Designing a small protein binder for a bacterial phosphoesterase

An arginine on a surface loop is the most distinctive residue of this site, offering a positive charge beside a stretch of aromatic and aliphatic side chains. The target is a phosphoesterase, or possibly one domain of it, from the Terrabacteria group, and the binder is a 90-residue miniprotein. All structures and binding effects described here are computed predictions, not experimental findings.

Target sequence: MKLLIASDLHGAAPAVRALDARVEAESPDRIVLLGDLLYHGPRNDLPEGYAPKEALAVLNGWSARAVAVRGNCDAEVDQMVLDFPCLADYALVEADGHMLYLTHGHLPGKTPDDPPALPPKSAFLSGHTHVKTLEERDGVLFVNPGSASIPKDGSASYAVYEHGRFALKALDGRTLAEGGWDGKPASGL

Starting binder sequence: WNFDTVFEFLRDNRPRPVEYNGKTGKVFYMEDSEGDDILSALFDNGDFLDMAIIEKEDDYVILKAYDDGEEVILRAEVDDDDRVIIRRIN

Backbone model:
């Protein structure tokens, strides 16, 4: 199983097009979208090249592979224009015998600081903070792909899951960090 | 109509007919997780526009949006047919 994982796109067409090039290069089985896809949000800086209709056209090209959850900027109109479900508060994906819990990270009981109960060898995937995370706590991996468009940690990013390992990547495909359920600290952060 | 203000009319749990820049459609209200008031319009031609409510008066609201890459300041009023009429003011 190979997953491409992205979040907090905020309608930034250049970032979404760069991700589309990464989708082609990575050839994932599924594209996981952790929310805040089309609207910049009134409290965020305007993303470079903000163009929600152009971003939408790319995202809808992913519809057969997309698994998405609702971010704090996503609402009824987003669901009406997107060709895949985008309003779930969380989702569960099984990959290689691992349970992946997908959420945006803004709802009570669904944040990295207050997560749901998860067994060892599972993962909690979230966005919202625009800050990359790859760390293990009590056998659970906590992963944030960062923002592809308006990072708050200095670099735009996405993540890849493949065969029991996560990698955080720059939009040019360079690996920034990687890790898995092997008890070792993630390298590169 | 049964509302004291345009904002109360907009936030009622029903989409409203809208006109903006010669386009017609429906406008939807959402309060985001930060407490900000957002209007989202979906037009009949498939265009959509997200707008933040930045000022509330009895007979109108002021909106901020980015339309085709340009920051616009808009005024939304309600006409005699309960249609939301949006006009640029900057």
């Amino acid at each position: 199983m190979k997953l491409l994982i992205a979040s907090d796109l905020h309608g930034a067409a250049p970032a979404v097009r760069a991700l589309d090039a990464r989708v082609e290069a990575e050839s994932p089985d599924r594209i996981v979208l952790l929310g805040d896809l089309l609207y910049h949000g009134p409290r965020n800086d305007l993303p470079e090249g903000y163009a929600p209709k152009e971003a939408l056209a790319v995202l809808n090209g992913w519809s057969a592979r997309a698994v998405a959850v609702r971010g704090n900027c996503d609402a009824e109109v987003d669901q009406m224009v997107l060709d895949f479900p985008c309003l779930a508060d969380y989702a569960l994906v099984e990959a290689d015998g691992h349970m992946l819990y997908l959420t945006h990270g803004h709802l009570p009981g669904k944040t990295p600081d207050d997560p749901p109960a998860l067994p060892p060898k599972s993962a909690f995937l979230s966005g919202h903070t625009h800050v990359k995370t790859l760390e293990e706590r009590d056998g659970v991996l906590f992963v944030n792909p960062g923002s592809a468009s308006i990072p708050k940690d200095g670099s735009a990013s996405y993540a890849v899951y493949e065969h029991g390992r996560f990698a955080l990547k720059a939009l040019d495909g360079r690996t920034l960090a990687e890790g898995g359920w092997d008890g070792k600290p993630a390298s590169g952060l | 109509w049964n509302f004291d203000t345009v904002f109360e009319f907009l936030r009622d749990n029903r989409p409203r007919p809208v006109e903006y820049n010669g386009k017609t459609g429906k406008v939807f209200y959402m309060e985001d997780s930060e407490g900000d008031d957002i209007l989202s319009a979906l037009f009949d031609n498939g265009d959509f526009l997200d707008m933040a409510i930045i000022e509330k008066e009895d007979d109108y609201v002021i909106l901020k949006a980015y339309d085709d890459g340009e920051e616009v300041i808009l005024r939304a009023e309600v006409d005699d047919d309960d249609r939301v009429i949006i006009r640029r003011i900057n």

The arginine is target Arg43, which forms a salt bridge with binder Asp36. Across the binder's sheet, Asp47 pairs with target Lys53, while Phe28, Leu42 and Phe48 cover a hydrophobic patch around target Val77. Each mutant is compared with the current lead, initially this starting design. Substitutions always refer to the binder.

The first mutant combines Asp50→Tyr and Ala52→Ile in strand 4. Asp50 rests against target Tyr39, close to the like charge of target Asp78, and Ala52 only grazes target Tyr39 and Pro42. The pair is predicted to strengthen binding, and this mutant becomes the current lead. The binder's new Tyr50 packs against target Leu38, Tyr39, Pro52 and Asp78 and hydrogen-bonds to Asp78, while Ile52 settles on target Pro42. Replacing a repulsion with a hydrogen bond and broader packing is a plausible explanation, although neither substitution is tested alone.

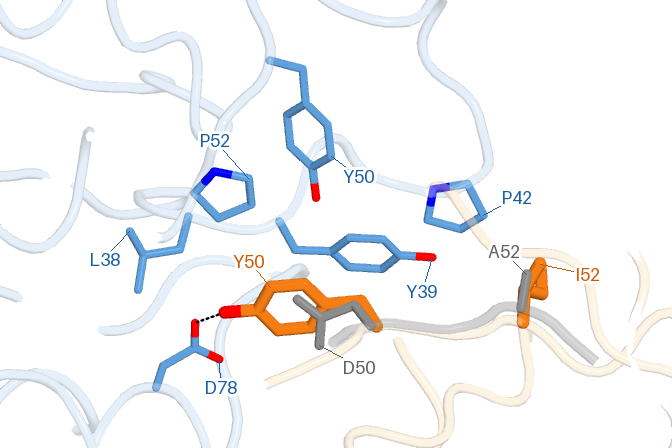
Asp50→Tyr and Ala52→Ile near target Leu38, Tyr39, Pro42, Pro52 and Asp78, with old side chains gray, new ones orange and target residues blue. Throughout, dashed lines are the polar contacts of just the one model drawn; the text goes by what most predictions agree on, which may be fewer bonds.

Asn2→Leu, Met30→Phe, Asp32→Asn and Ile52→Ala are then made together. Asn2 has no stable contact, Met30 lies on target Cys73, Asp74 and Ala75, Asp32 brushes target Pro42 and Asn72, and Ile52 touches target Pro42. The modelled interaction gets much weaker. No reliable binding arrangement emerges, and the loss cannot be assigned to any one change.

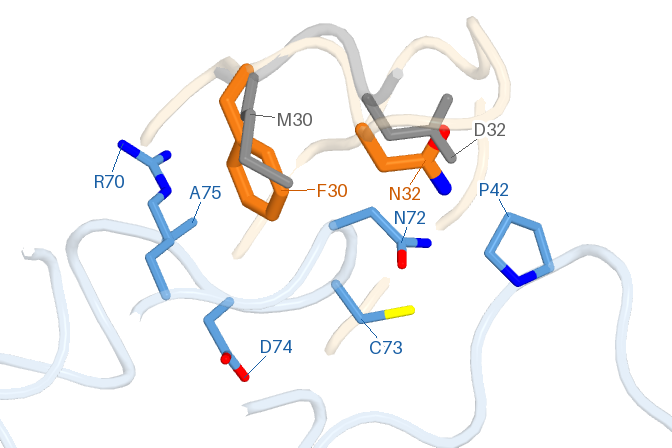
Met30→Phe and Asp32→Asn, drawn on the lead's pose with target Pro42 and Asn72 through Ala75.

Met51→Gln alters a strand 4 residue that makes only glancing contact with target Tyr39. This mutant is a far poorer predicted binder, with no dependable placement on the target. So small a contact does not explain the loss, but the methionine may support the binder's own fold in a way that polar glutamine cannot.

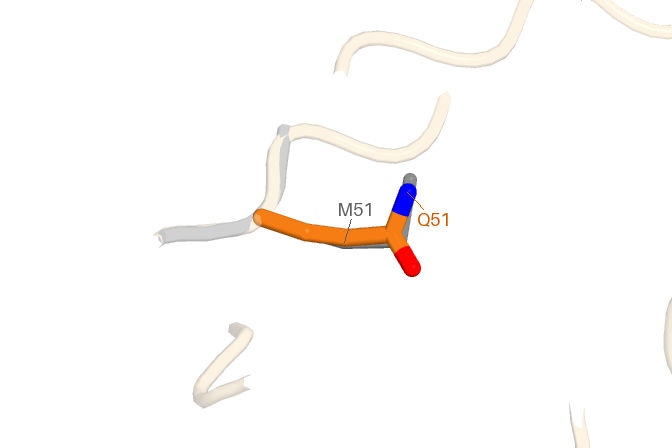
Met51→Gln on the lead's pose, with no target residue near enough to draw.

In strand 3, Ala41→Met lengthens a side chain that just reaches target Val77. Predicted binding is essentially unchanged, and the lead is retained. The methionine finds no lasting contact, probably because neighboring side chains in a strand point opposite ways, and here it is Ser40 and Leu42 that face the target.

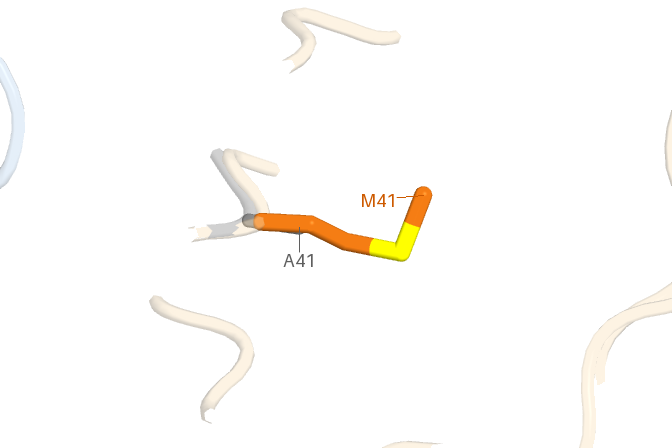
Ala41→Met, with no target residue within drawing range.

The next mutant carries Asp36→Gly and Phe48→Tyr. Asp36 packs on target Pro42 and Arg43 and supplies the salt bridge, while Phe48 sits among target Pro52, Lys53, Leu56, Val77 and Val81. These substitutions are expected to reduce affinity sharply. The position of the complex becomes uncertain. Glycine gives up the charge pair and may loosen the strand, and tyrosine brings a hydroxyl into largely nonpolar surroundings, so either could be responsible.

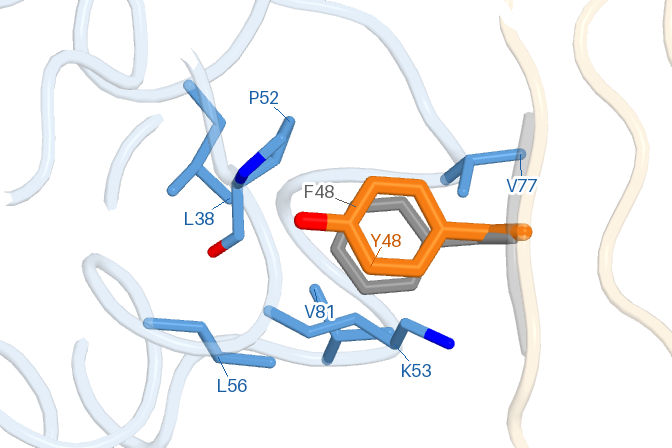
Phe48→Tyr among target Leu38, Pro52, Lys53, Leu56, Val77 and Val81.

Ile38→Lys, Leu42→Ala, Tyr50→Phe and Tyr66→Asn change several contacts at once. Ile38 covers target Tyr39 and Pro42, and Leu42 covers target Val77 and Met80. Binder Tyr50 makes the packing and hydrogen bond described above, and Tyr66 meets target His40, Leu46 and the target's own Tyr50. The mutant is predicted to bind far worse. It has no well-defined docking position, perhaps because so much nonpolar surface is lost along with the hydroxyl that reaches target Asp78.

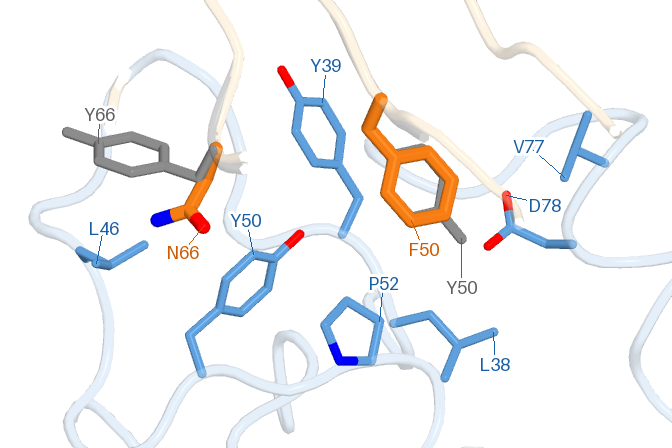
Tyr50→Phe and Tyr66→Asn on the lead's pose, near target Leu38, Tyr39, Leu46, Tyr50 and Asp78.

Met30→Phe is now made alone, replacing the flexible side chain that lies over target Cys73, Asp74 and Ala75. It is expected to enhance affinity and is carried forward in the current lead. Phe30 keeps the contacts with Cys73 and Ala75 but leaves Asp74. A rigid ring may fit these small side chains better and lose less freedom on binding. Its earlier appearance shows how companion substitutions can conceal a useful one.

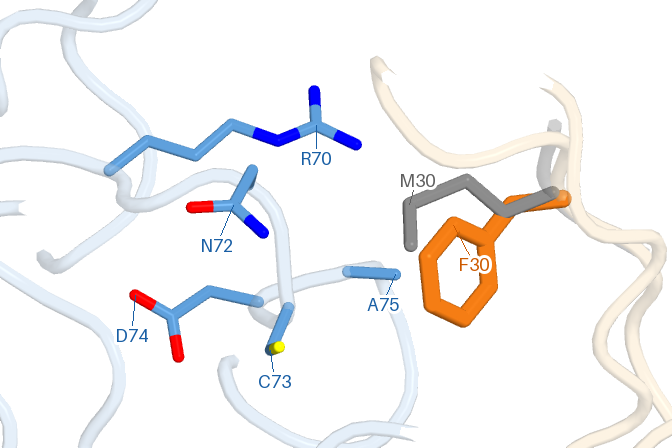
Met30→Phe beside target Arg70 and Asn72 through Ala75.

Another mutant joins Phe28→Leu, Ser33→Pro, Asp36→Leu and Tyr50→Phe. Phe28 packs on target Glu76, Val77 and Met80, and Ser33 skims target Asn72 and His106. Asp36 pairs with target Arg43, and binder Tyr50 hydrogen-bonds to target Asp78. The combination is predicted to weaken binding greatly. Leu28 no longer reaches Val77, Leu36 loses the salt bridge, and Phe50 trades Pro52 and Asp78 for Val77. Binder Glu34 also releases its hold on target Arg43, and Phe30 shifts from target Cys73 to Tyr39. Pro33 gains packing on target Asn72 and Cys73, and Asp32 a hydrogen bond to target Tyr39, but these apparently cannot replace the lost polar anchors.

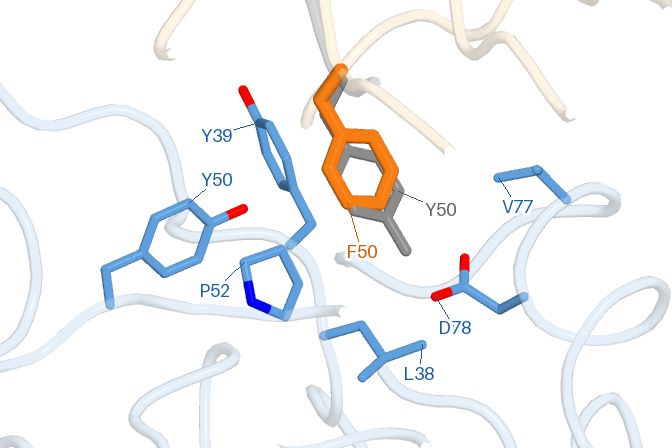
Tyr50→Phe with target Leu38, Tyr39, Tyr50, Pro52, Val77 and Asp78.

Tyr29→Phe and Asp32→Asn both lie in strand 2. Tyr29 has no persistent target contact, and Asp32 sits at the margin of target Pro42 and Asn72. The result is a much poorer predicted binder. No trustworthy complex is obtained, which the slight original contacts do not account for.

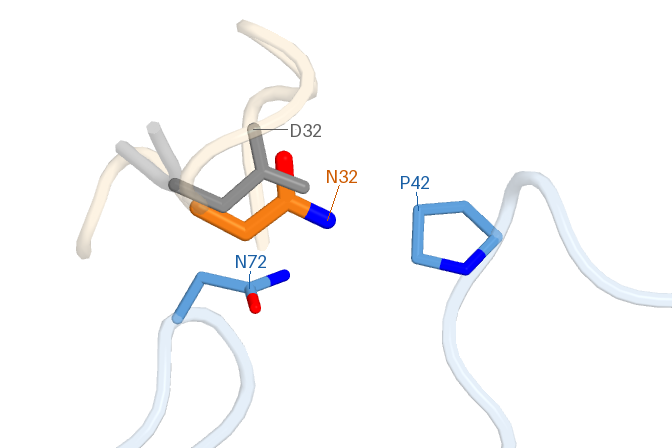
Asp32→Asn on the lead's pose, beside target Pro42 and Asn72.

Asp32→Asn is next paired with Glu34→Asp. Besides the light contacts of Asp32, this involves a loop residue that packs on target Arg43 and hydrogen-bonds to it through the backbone. The modelled interaction becomes far weaker, with no settled orientation. Shortening residue 34 could disturb the loop, but its effect cannot be separated from that of Asn32.

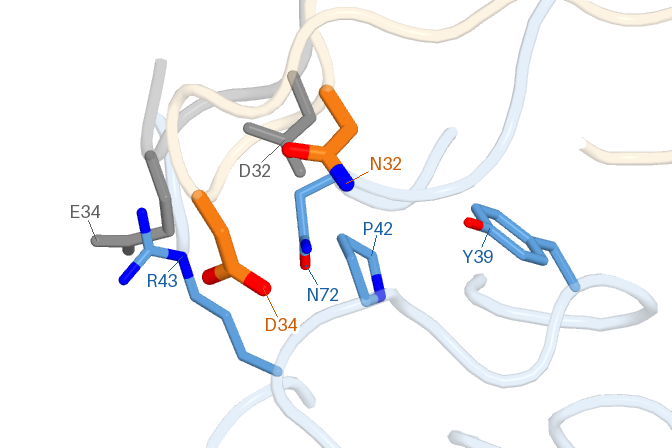
Asp32→Asn and Glu34→Asp on the lead's pose, with target Tyr39, Pro42, Arg43 and Asn72.

Phe7→Tyr adds a hydroxyl in the binder's first helix, at a position without steady target contact. Expected affinity stays about the same, and the substitution is not kept. The tyrosine likewise remains clear of the interface.

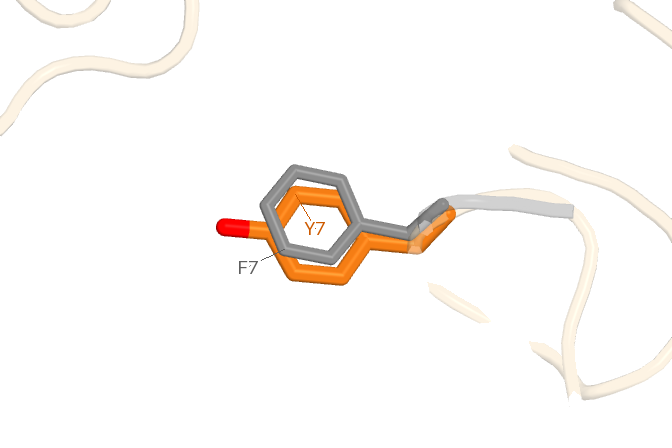
Phe7→Tyr, with no target residue close enough to show.

Glu77→Tyr replaces a charged residue in binder strand 6 that also makes no sustained contact. This mutant is predicted to bind about as well as the lead, which stays in place. The ring finds no partner, suggesting that aromatic surface helps only where the target can meet it.

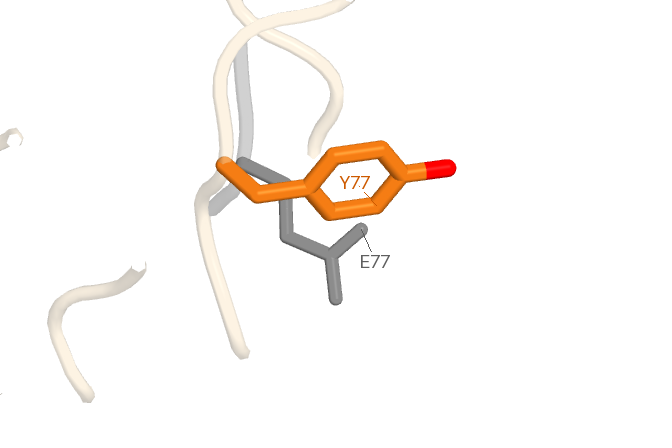
Glu77→Tyr, with no target residue in drawing distance.

Ile86→Leu, at a strand 7 position that does not engage the target, accompanies Asp32→Asn at the edge of target Pro42 and Asn72. Together they are expected to reduce affinity severely. The binder cannot be placed with confidence, and suspicion falls on the recurring Asn32.

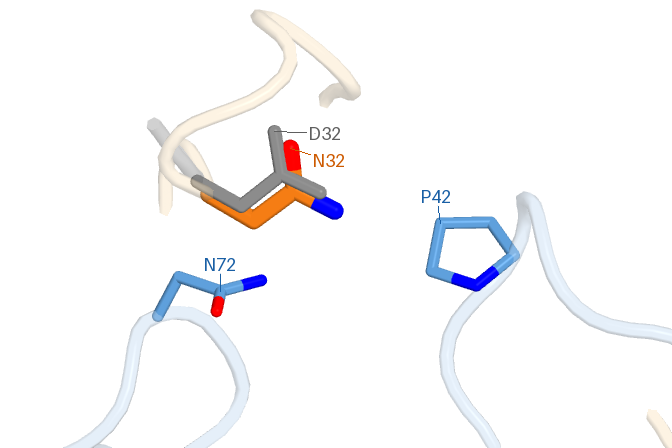
Asp32→Asn drawn on the lead's pose near target Pro42 and Asn72.

Asp32→Asn by itself removes a charge while nearly preserving the shape that brushes target Pro42 and Asn72. It is predicted to weaken binding drastically, again leaving no reliable pose. This substitution is therefore sufficient for a large loss in the current lead, and may explain the earlier mutants containing it. The contacts give no clear reason, although the aspartate might help organize the adjoining loop as it is presently built.

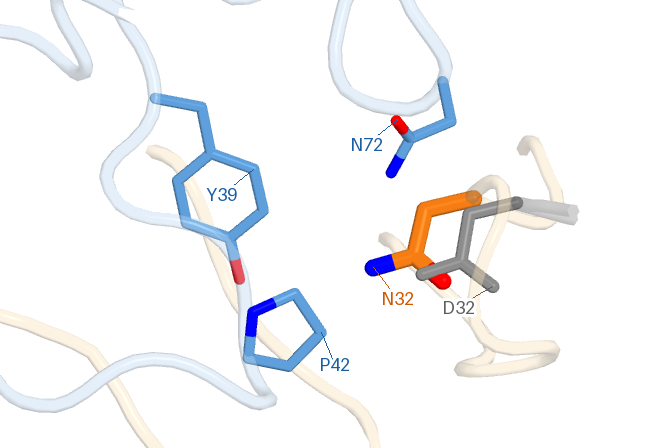
Asp32→Asn on the lead's pose, facing target Tyr39, Pro42 and Asn72.

Phe28→Tyr, Ser33→Lys, Glu34→Gln and Leu42→Met make up the following mutant. Phe28 and Leu42 share target Val77 and Met80, Ser33 lightly meets target Asn72 and His106, and Glu34 holds target Arg43. The mutant is predicted to bind much worse. Its placement is unresolved, so the cause is open: the hydrophobic patch may fit less well, or the more positive loop may suit Arg43 poorly.

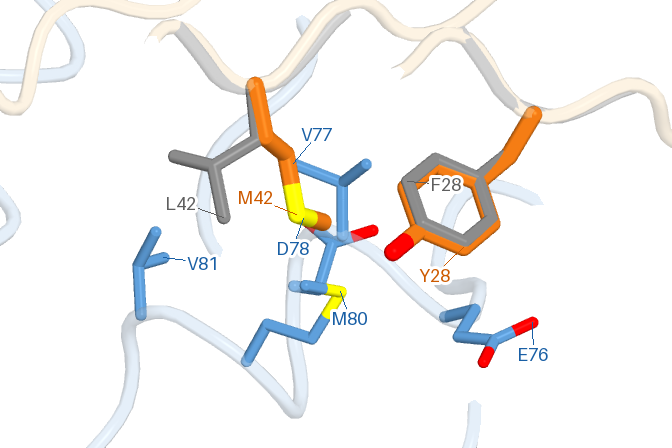
Phe28→Tyr and Leu42→Met on the lead's pose, against target Glu76, Val77, Asp78, Met80 and Val81.

A further mutant combines Asp32→Asn, Ser33→Arg, Glu34→Asp and Ile52→Ala. Asp32 and Ser33 make only marginal contacts around target Asn72, Glu34 lies against target Arg43, and Ile52 rests on target Pro42. The modelled interaction gets stronger, and this mutant becomes the current lead. Asn32 now packs on target Asn72. Arg33 forms a backbone hydrogen bond with Asn72, hydrogen-bonds to the backbone of target His106, and packs on His106 and Pro108. Asp34 preserves the Arg43 contacts and adds a hydrogen bond to Asn72, while Asp36 gains packing on Arg43. Ala52 retreats to glancing contact, and binder Phe48 loses a contact with target Leu38.

The new loop network probably outweighs those losses. Asn32 and Asp34 were strongly disfavored as a pair, so their value seems to depend on context. Arg33 is the likeliest partner, but its contribution is not isolated from that of Ala52.

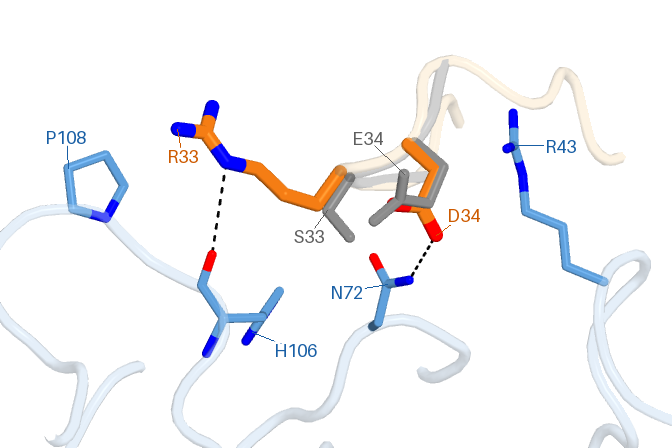
Ser33→Arg and Glu34→Asp with target Arg43, Asn72, His106 and Pro108.

This mutant is the best design overall, and a far better predicted binder than the start, with a confidently modelled interface. It retains Met30→Phe, Asp32→Asn, Ser33→Arg, Glu34→Asp and Asp50→Tyr, while position 52 is back to alanine.

Final binder sequence: WNFDTVFEFLRDNRPRPVEYNGKTGKVFYFENRDGDDILSALFDNGDFLYMAIIEKEDDYVILKAYDDGEEVILRAEVDDDDRVIIRRIN

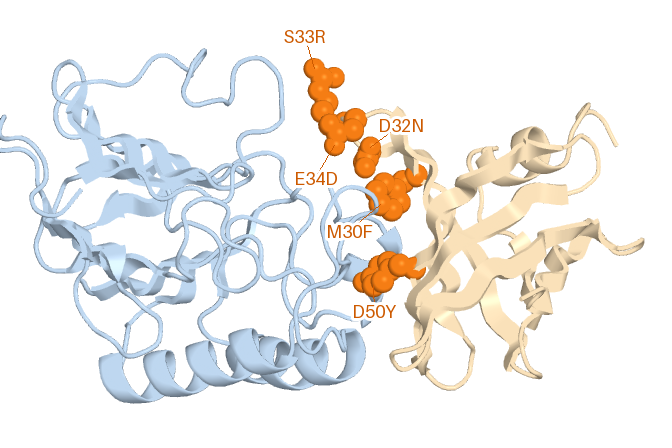
The final complex, with the target pale blue, the binder pale orange and side chains that differ from the start as orange spheres.

For this target, the predictions favor a hydrophobic sheet face bordered by well-placed polar groups. Binder Phe28, Leu42 and Phe48 cover the patch formed by target Leu56, Val77, Met80 and Val81. Phe30 suits target Cys73 and Ala75, Ile38 covers target Tyr39 and Pro42, and Tyr66 meets target His40, Leu46 and Tyr50. At binder position 50, the favored tyrosine both packs and hydrogen-bonds to target Asp78. Acidic side chains complement the target's positive charges, with Asp36 at Arg43 and both Asp47 and Asp68 at Lys53. The binder loop of Asn32, Arg33 and Asp34 is best treated as a unit spanning target Arg43, Asn72 and His106.

The predictions disfavor Asn32 in the original loop and glutamine in place of Met51. They also caution against shrinking the hydrophobic contacts, making them more polar, or removing the charge at position 36, although that evidence comes from combined substitutions. The changes tried at binder positions 7, 41 and 77, which add no target contact, bring no predicted gain.